User: I have a nanobody design against the bacterial toxin CcdB.

The target sequence is MARLDVYANPDGAGLLVDVQADLLSHLNTRLVVPLLPQSIAPMPAKTLNPCFNVAGETVVMITQFMAAVPTAILRDPVTSLRPHRDEITAALDFLIQGF

The starting binder is EVQLVESGGGLVQPGRSLTLSCAASGFTFSNSIDGWYRQAPGKQRELVAAIFSLRTSYADSVKGRFTISRDNAKNSIYLQMNSLRPEDTALYYCARFAVIDYRFIEVWGQGTQVTVSS

Backbone model:
Amino acid sequence: MARLDVYANPDGAGLLVDVQADLLSHLNTRLVVPLLPQSIAPMPAKTLNPCFNVAGETVVMITQFMAAVPTAILRDPVTSLRPHRDEITAALDFLIQGF
Amino acid sequence: EVQLVESGGGLVQPGRSLTLSCAASGFTFSNSIDGWYRQAPGKQRELVAAIFSLRTSYADSVKGRFTISRDNAKNSIYLQMNSLRPEDTALYYCARFAVIDYRFIEVWGQGTQVTVSS
């Protein structure tokens, strides 16, 4: 379990990306953001909702749906979005700070 | 438990209009993504229109012809479809996406058929 690892959503379609710092890996929760397939997601807001290719499918990061989840549900990461760190950081900064 | 039930589909001639309705039961969510999706035989399901807060989005193929709206008092989502074309023939679904109690829920209706034919 590491920052920007991606997991299946146990309660529905899409994936979850872990956006919590690795320094804080001892906590019982992780902050995650859902990644929805572009085929079912709304049109993304430019900076707030970046798009990535994950396993051949385009997904949209719904940053405004960020939530803390129990660490126990985050098992068997399917990939990592570390190559997209800067876009993800910009989306998080926009959500939290507006810039 | 949240359920979505679509209505308003049917057989219609090209150039005519239909209004689809989606009645949601259960909790009303002010912070949800609600949308209309369609699937023609042998094709993948595609987004038609979505609404989140006051923002709307549309597939390019329906812009200017279709309008999504939401009535929070009736817990209902609507799709006004004007200038219908044979390529709009599909099974139309409504769907709701939301976060509740640390869960990322996804609810789909059973669908309503729209057939555009002479």

How does it sit on the target?

Advisor: The structures and binding changes here are all computed predictions, not laboratory measurements. Numbering is sequential along each chain, with no antibody scheme.

The binder's Ile33 in CDR1, with Ala50, Phe52 and Ser57 in CDR2, covers target loop residues Pro42, Met43, Gln64 and Phe65. Framework Tyr37 and Trp108 join CDR3's Phe97 around target Ile40. Also in CDR3, Val99 meets target Phe65, Phe104 rests on hydrophobic strand residues, and Arg103 and Glu106 make polar contacts with target Asp11 and Ala13.

User: So if I introduce p.Arg55Asp, does binding go down?

Advisor: No, predicted binding goes up sharply. In CDR2, the arginine only grazes target Ala45, while aspartate lies near target Lys46, whose positive charge plausibly favors an acidic neighbor. Binder Ile33 also shifts from target Pro42 to Ile62, and binder Ser57 trades contact with target Met43 for a hydrogen bond to the Pro42 backbone. This candidate becomes the current lead.

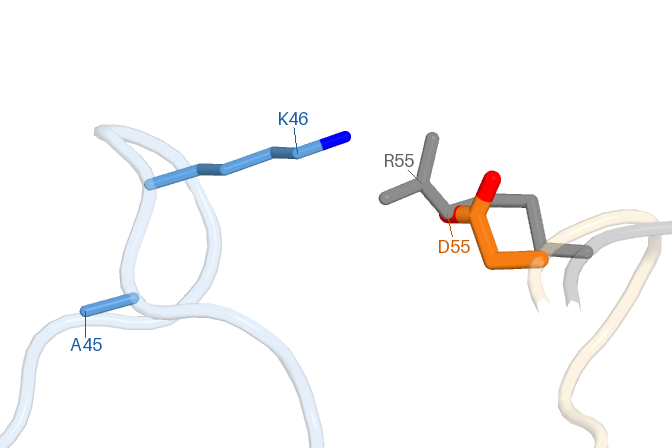
The p.Arg55Asp replacement, with the old side chain gray, the new one orange, and target Ala45 and Lys46 blue. In every panel, a dashed line is a polar contact in that particular model; the text goes by what most predictions agree on, which may be fewer bonds.

User: Suppose someone swaps in p.Ala50Ser. Is that an upgrade for binding?

Advisor: No, a predicted downgrade, so Ala50 stays. This CDR2 methyl group rests against target Pro42, which serine hardly reaches. A hydroxyl probably suits that nonpolar ring less well, though contacts also shift elsewhere.

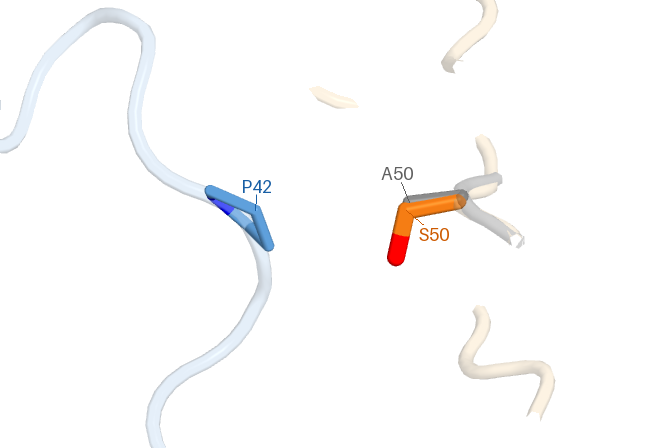
The p.Ala50Ser replacement by target Pro42, with the old binder overlaid on the new pose.

User: Is binding better after p.Phe52Tyr, or not?

Advisor: Better, yes, as modelled. The CDR2 ring keeps target Met43, Gln64 and Phe65 but leaves Ile62, and binder Ser57 loses its hydrogen bond. The added hydroxyl has no evident partner, so the contacts don't explain the gain. Tyr52 joins the current lead.

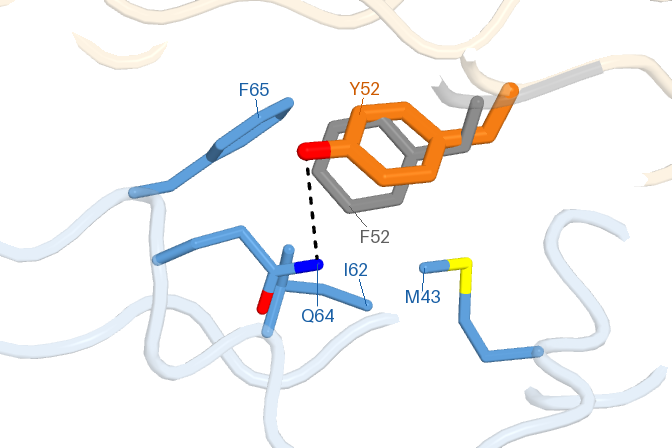
The p.Phe52Tyr replacement among target Met43, Ile62, Gln64 and Phe65.

User: Can p.Ser57Asn be regarded as beneficial for engaging the target?

Advisor: No, it is predicted to be inconsequential. Both small polar side chains lean on target Pro42 from CDR2, apparently doing the same job. The current lead keeps serine.

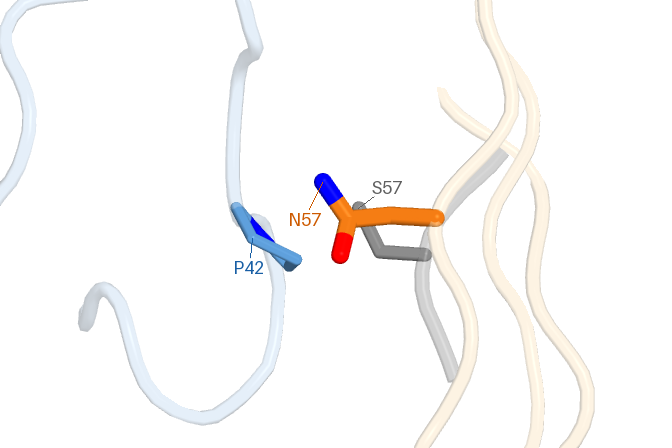
The p.Ser57Asn replacement beside target Pro42.

User: If I introduce p.Ala98Arg, does binding go down?

Advisor: Yes, predicted binding drops steeply. This CDR3 alanine only brushes target Phe65, yet with arginine the binder cannot be placed reliably. A long, charged side chain may not fit at the base of the loop. Alanine stays.

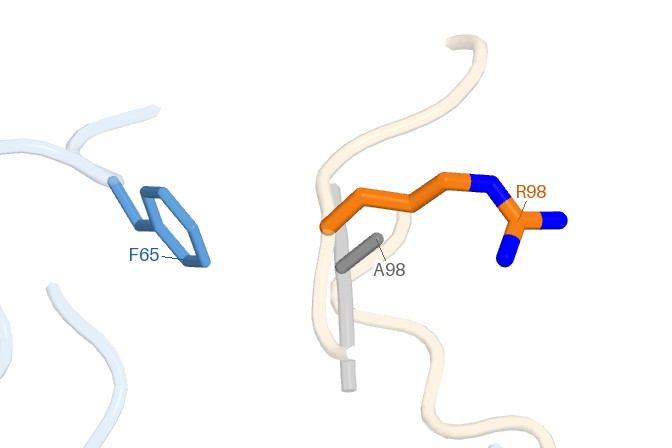
The p.Ala98Arg replacement near target Phe65.

User: Would swapping in p.Glu106Tyr be an upgrade?

Advisor: No, a computed downgrade, so it is set aside. The CDR3 glutamate lies against target Ala13 and hydrogen-bonds to its backbone. Tyrosine gives up both to reach target Ile40. Binder Phe97 gains target Pro34 and Phe65, but the new packing seemingly cannot make up for the lost bond.

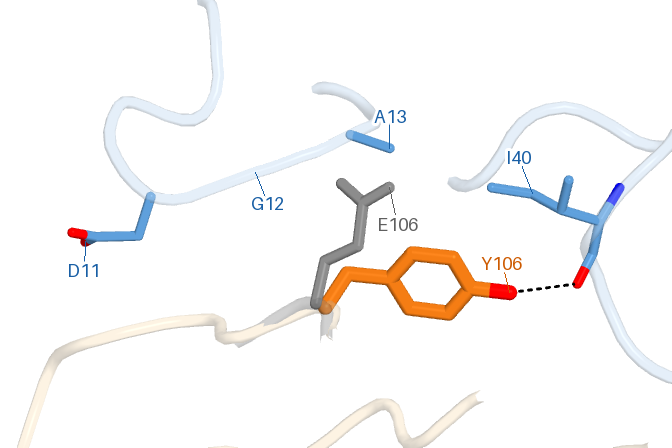
The p.Glu106Tyr replacement with target Asp11, Gly12, Ala13 and Ile40.

User: Is binding better after p.Asp101Gly, or not?

Advisor: Better, yes, by prediction. The CDR3 aspartate has no consistent target partner, and glycine merely skims target Ala67, so direct contact explains little. Glycine may let the loop bend more comfortably, or losing a charge may help near a hydrophobic surface. The current lead now carries Asp55, Tyr52 and Gly101.

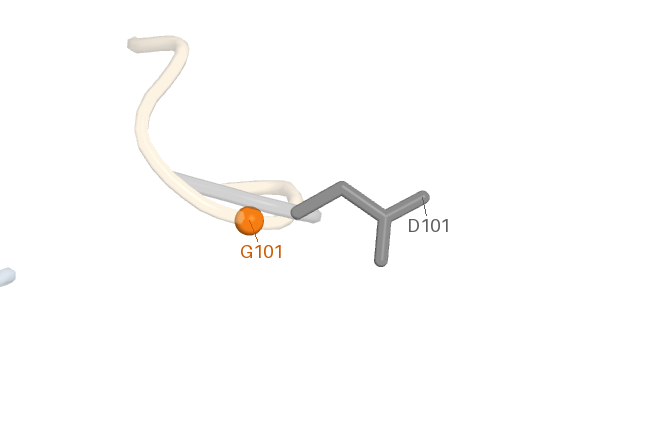
The p.Asp101Gly replacement, with no target residue close enough to draw.

User: On that background, can p.Ser57Asn be considered beneficial?

Advisor: No, expected binding is about the same. Asparagine again matches serine's contact with target Pro42, suggesting that its amide offers nothing extra here. Ser57 remains.

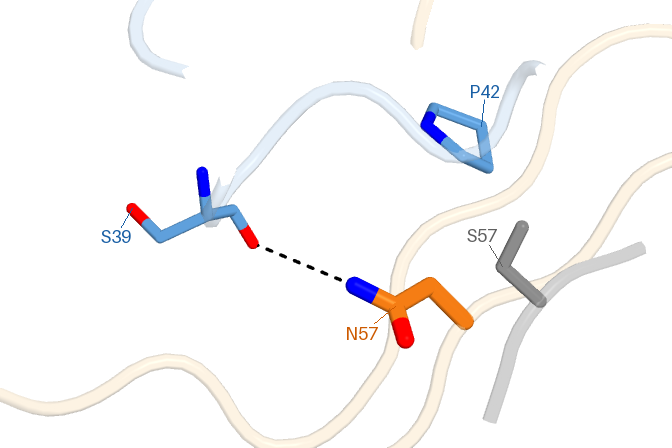
The p.Ser57Asn replacement near target Ser39 and Pro42.

User: So if I introduce p.Glu106Leu, does binding fall?

Advisor: Yes, it falls in the prediction, and glutamate stays. Leucine keeps the contact with target Ala13, but its side chain cannot hydrogen-bond to the backbone. Tyrosine loses that bond too, which points to the polar interaction as the useful part, although both candidates also disturb the packing of binder Ile33.

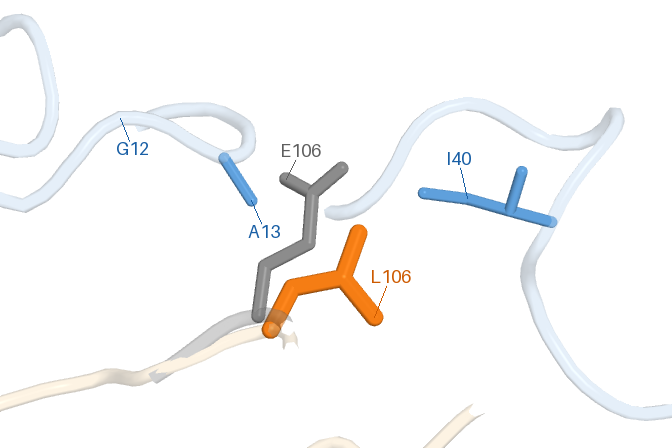
The p.Glu106Leu replacement with target Gly12, Ala13 and Ile40.

User: Suppose p.Ser32Phe goes in. Is that an upgrade?

Advisor: No, a severe predicted downgrade. Serine in CDR1 sits at the edge of target Phe65, and phenylalanine leaves no trustworthy bound arrangement. The large ring may crowd its own loop, next to binder Ile33. The current lead is unchanged.

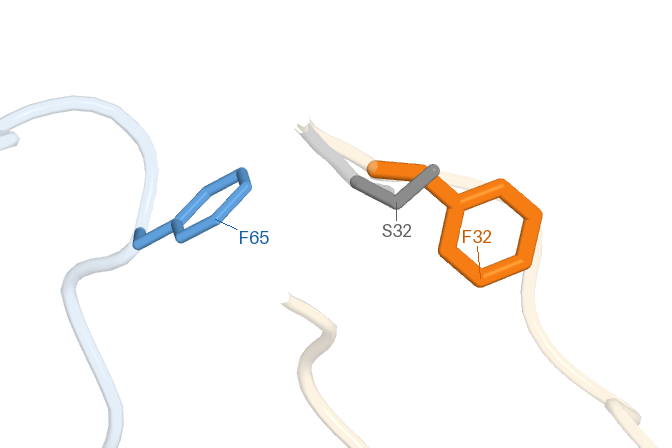
The p.Ser32Phe replacement near target Phe65.

User: Is binding better with p.Phe104His, or not?

Advisor: It's predicted to be much worse, so Phe104 stays. This CDR3 ring nestles among target Leu16, Val32, Pro34 and Ala67. Histidine keeps the main-chain hydrogen bond to target Asn9 and adds a bond to the target's Phe65 backbone, but loses Val32 and Ala67. Filling this hydrophobic patch appears to matter more than gaining a polar contact.

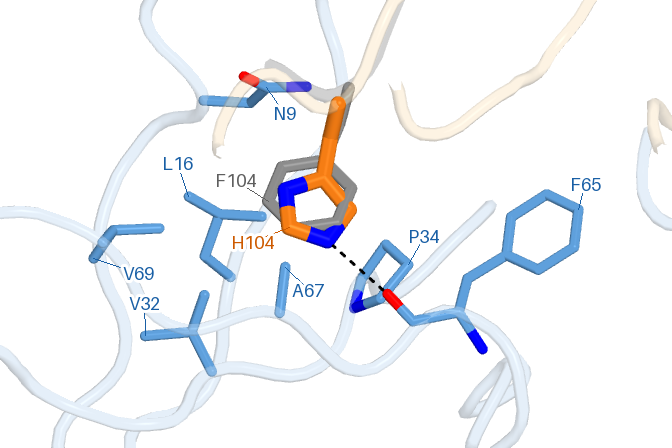
The p.Phe104His replacement among target Asn9, Leu16, Val32, Pro34, Phe65 and Ala67.

User: Can p.Ile33Pro be regarded as beneficial?

Advisor: No, it is modelled as highly detrimental. From CDR1, isoleucine bridges target Ala41, Met43, Ile62 and Phe65. The proline candidate has no dependable placement, perhaps because proline reaches less far, restricts the backbone and removes its amide hydrogen. Isoleucine is retained.

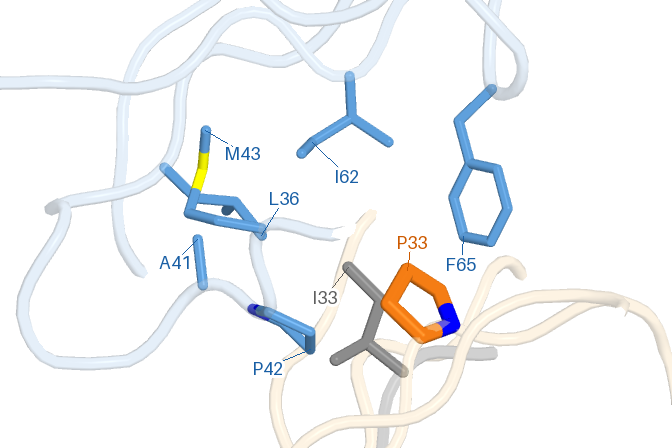
The p.Ile33Pro replacement among target Leu36, Ala41, Pro42, Met43, Ile62 and Phe65.

User: If I put in p.Asp55Leu, does binding go down?

Advisor: Yes, computed binding drops. In the current lead, Asp55 rests against target Pro44, whereas leucine finds no lasting partner. Hydrophobic bulk seems a poor substitute for the short acidic side chain, which stays.

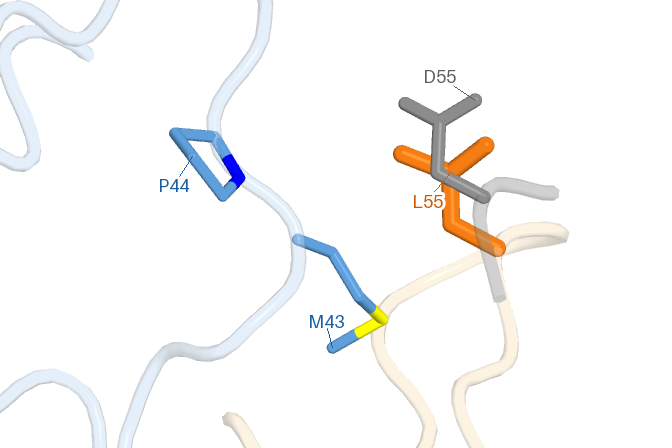
The p.Asp55Leu replacement beside target Met43 and Pro44.

User: Suppose someone swaps in p.Asn31Tyr. An upgrade?

Advisor: No, an expected downgrade, and it is not kept. The CDR1 asparagine sits against target Phe65, while tyrosine makes only glancing contact. Binder Ile33 also slips from target Ala41 and Met43 to Pro42, so the larger ring may unsettle the loop's fit.

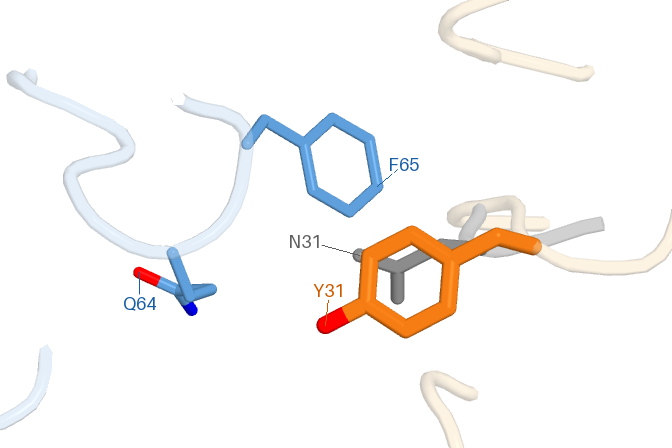
The p.Asn31Tyr replacement by target Gln64 and Phe65.

User: Is binding better after p.Tyr52Ala, or not?

Advisor: It's far worse, as predicted. Tyrosine spreads across target Met43, Gln64 and Phe65, and alanine holds none of them. Since phenylalanine also covers that surface, the broad ring is probably what the position chiefly needs. Tyr52 stays.

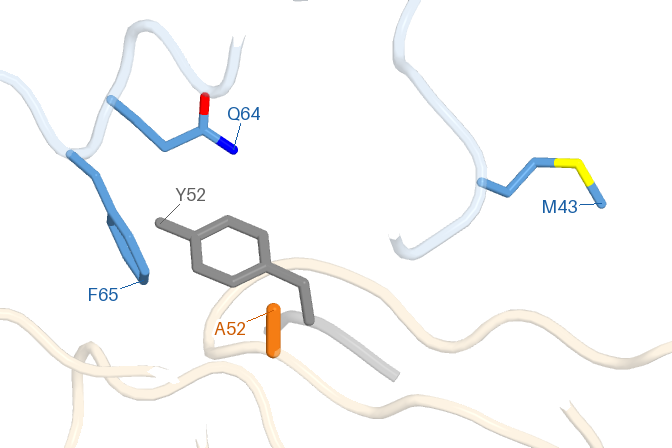
The p.Tyr52Ala replacement with target Met43, Gln64 and Phe65.

User: Does p.Phe97Tyr count as beneficial for engaging the target?

Advisor: No, it is detrimental in the prediction. The CDR3 phenylalanine touches target Leu36 and Ile40; tyrosine keeps Leu36 but exchanges Ile40 for Pro34 and Phe65. Accommodating a hydroxyl in these nonpolar surroundings may displace the ring. The current lead keeps Phe97.

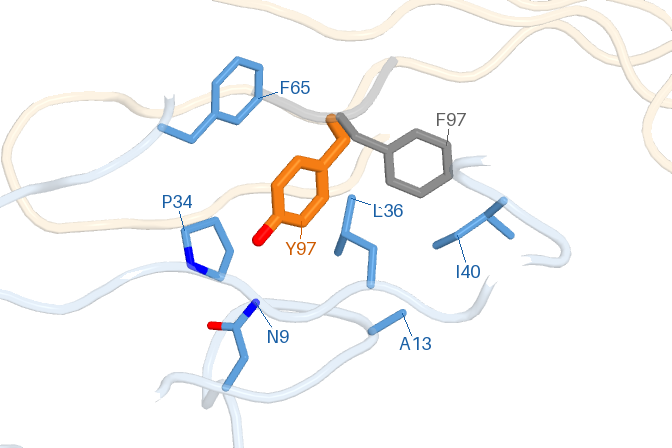
The p.Phe97Tyr replacement among target Pro34, Leu36, Ile40 and Phe65.

User: So if I introduce p.Asp55Ser, does binding go down?

Advisor: Yes, modelled binding drops, and aspartate stays. Serine loses the contact with target Pro44, so being small and polar seems insufficient. Arginine, leucine and serine all trail aspartate, consistent with a preference for negative charge, although no salt bridge is evident.

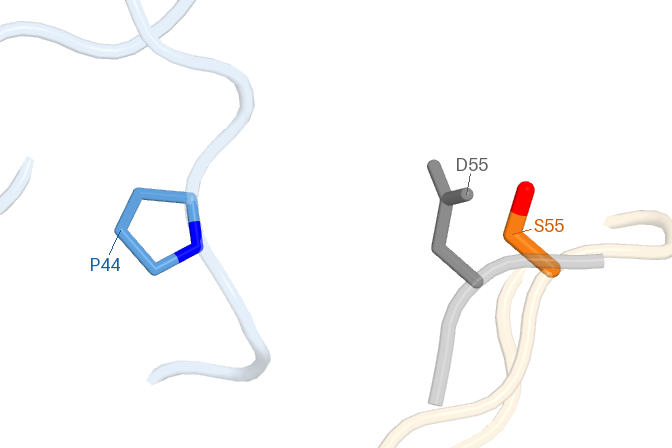
The p.Asp55Ser replacement beside target Pro44.

User: Would swapping in p.Arg103His be an upgrade?

Advisor: No, more of a wash for predicted binding. The CDR3 arginine forms a salt bridge with target Asp11. Histidine stays against that residue and hydrogen-bonds to it, which apparently serves about as well. Arg103 remains.

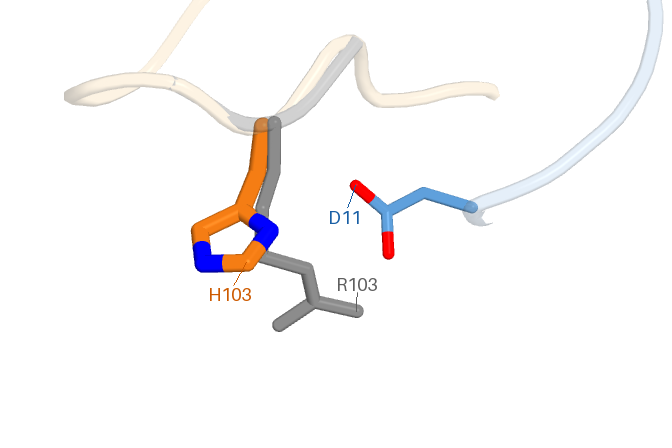
The p.Arg103His replacement beside target Asp11.

User: Is binding better after p.Ser32Ile, or not?

Advisor: It's computed to be much worse, so serine stays. Either residue only grazes target Phe65, but binder Ile33 loses target Ala41 and binder Asp55 loses target Pro44. Those changes hardly explain so large a drop. Together with the phenylalanine result, it suggests this CDR1 position tolerates hydrophobic bulk poorly.

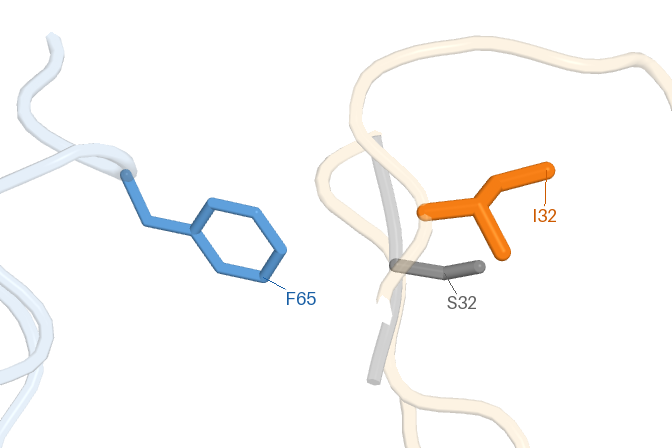
The p.Ser32Ile replacement near target Phe65.

User: Which design comes out best overall?

Advisor: The one carrying p.Arg55Asp, p.Phe52Tyr and p.Asp101Gly. Its predicted binding is far better than the starting design's, and its interface is modelled with confidence.

Its sequence is EVQLVESGGGLVQPGRSLTLSCAASGFTFSNSIDGWYRQAPGKQRELVAAIYSLDTSYADSVKGRFTISRDNAKNSIYLQMNSLRPEDTALYYCARFAVIGYRFIEVWGQGTQVTVSS

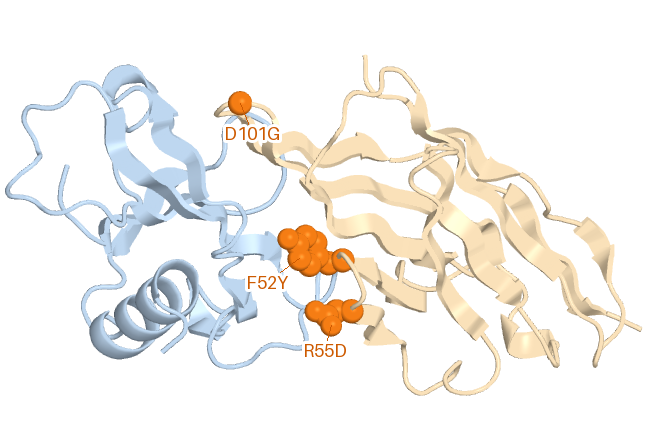
The whole final complex, with the target pale blue, the binder pale orange, and side chains that differ from the start as orange spheres.

User: What does this target want from a binder?

Advisor: The predictions favor a hydrophobic center with polar contacts around it. Binder Phe104 covers the target's Leu16, Val32, Pro34 and Ala67 patch, and binder Phe97 meets target Leu36 and Ile40; both do better than the more polar rings tried. Binder Ile33 and an aromatic residue at 52, preferably tyrosine, cover target Met43 and Phe65.

Around these, the predictions prefer binder Glu106 bonding to the target's Ala13 backbone, arginine or histidine at binder 103 to partner target Asp11, and aspartate at binder 55. Binder Tyr37 bonds to the target's Ile40 backbone, though no replacement tests its importance, and binder 57 accepts serine or asparagine.

Elsewhere on the binder, they favor compact residues: Asn31, Ser32, Ala50, Ala98 and Gly101. They argue against bulk at 31, 32 or 98, proline at 33, a hydroxyl at 50 or 97, and trading the hydrogen bond at 106 for packing. Even a residue that scarcely touches this target may have little room to grow.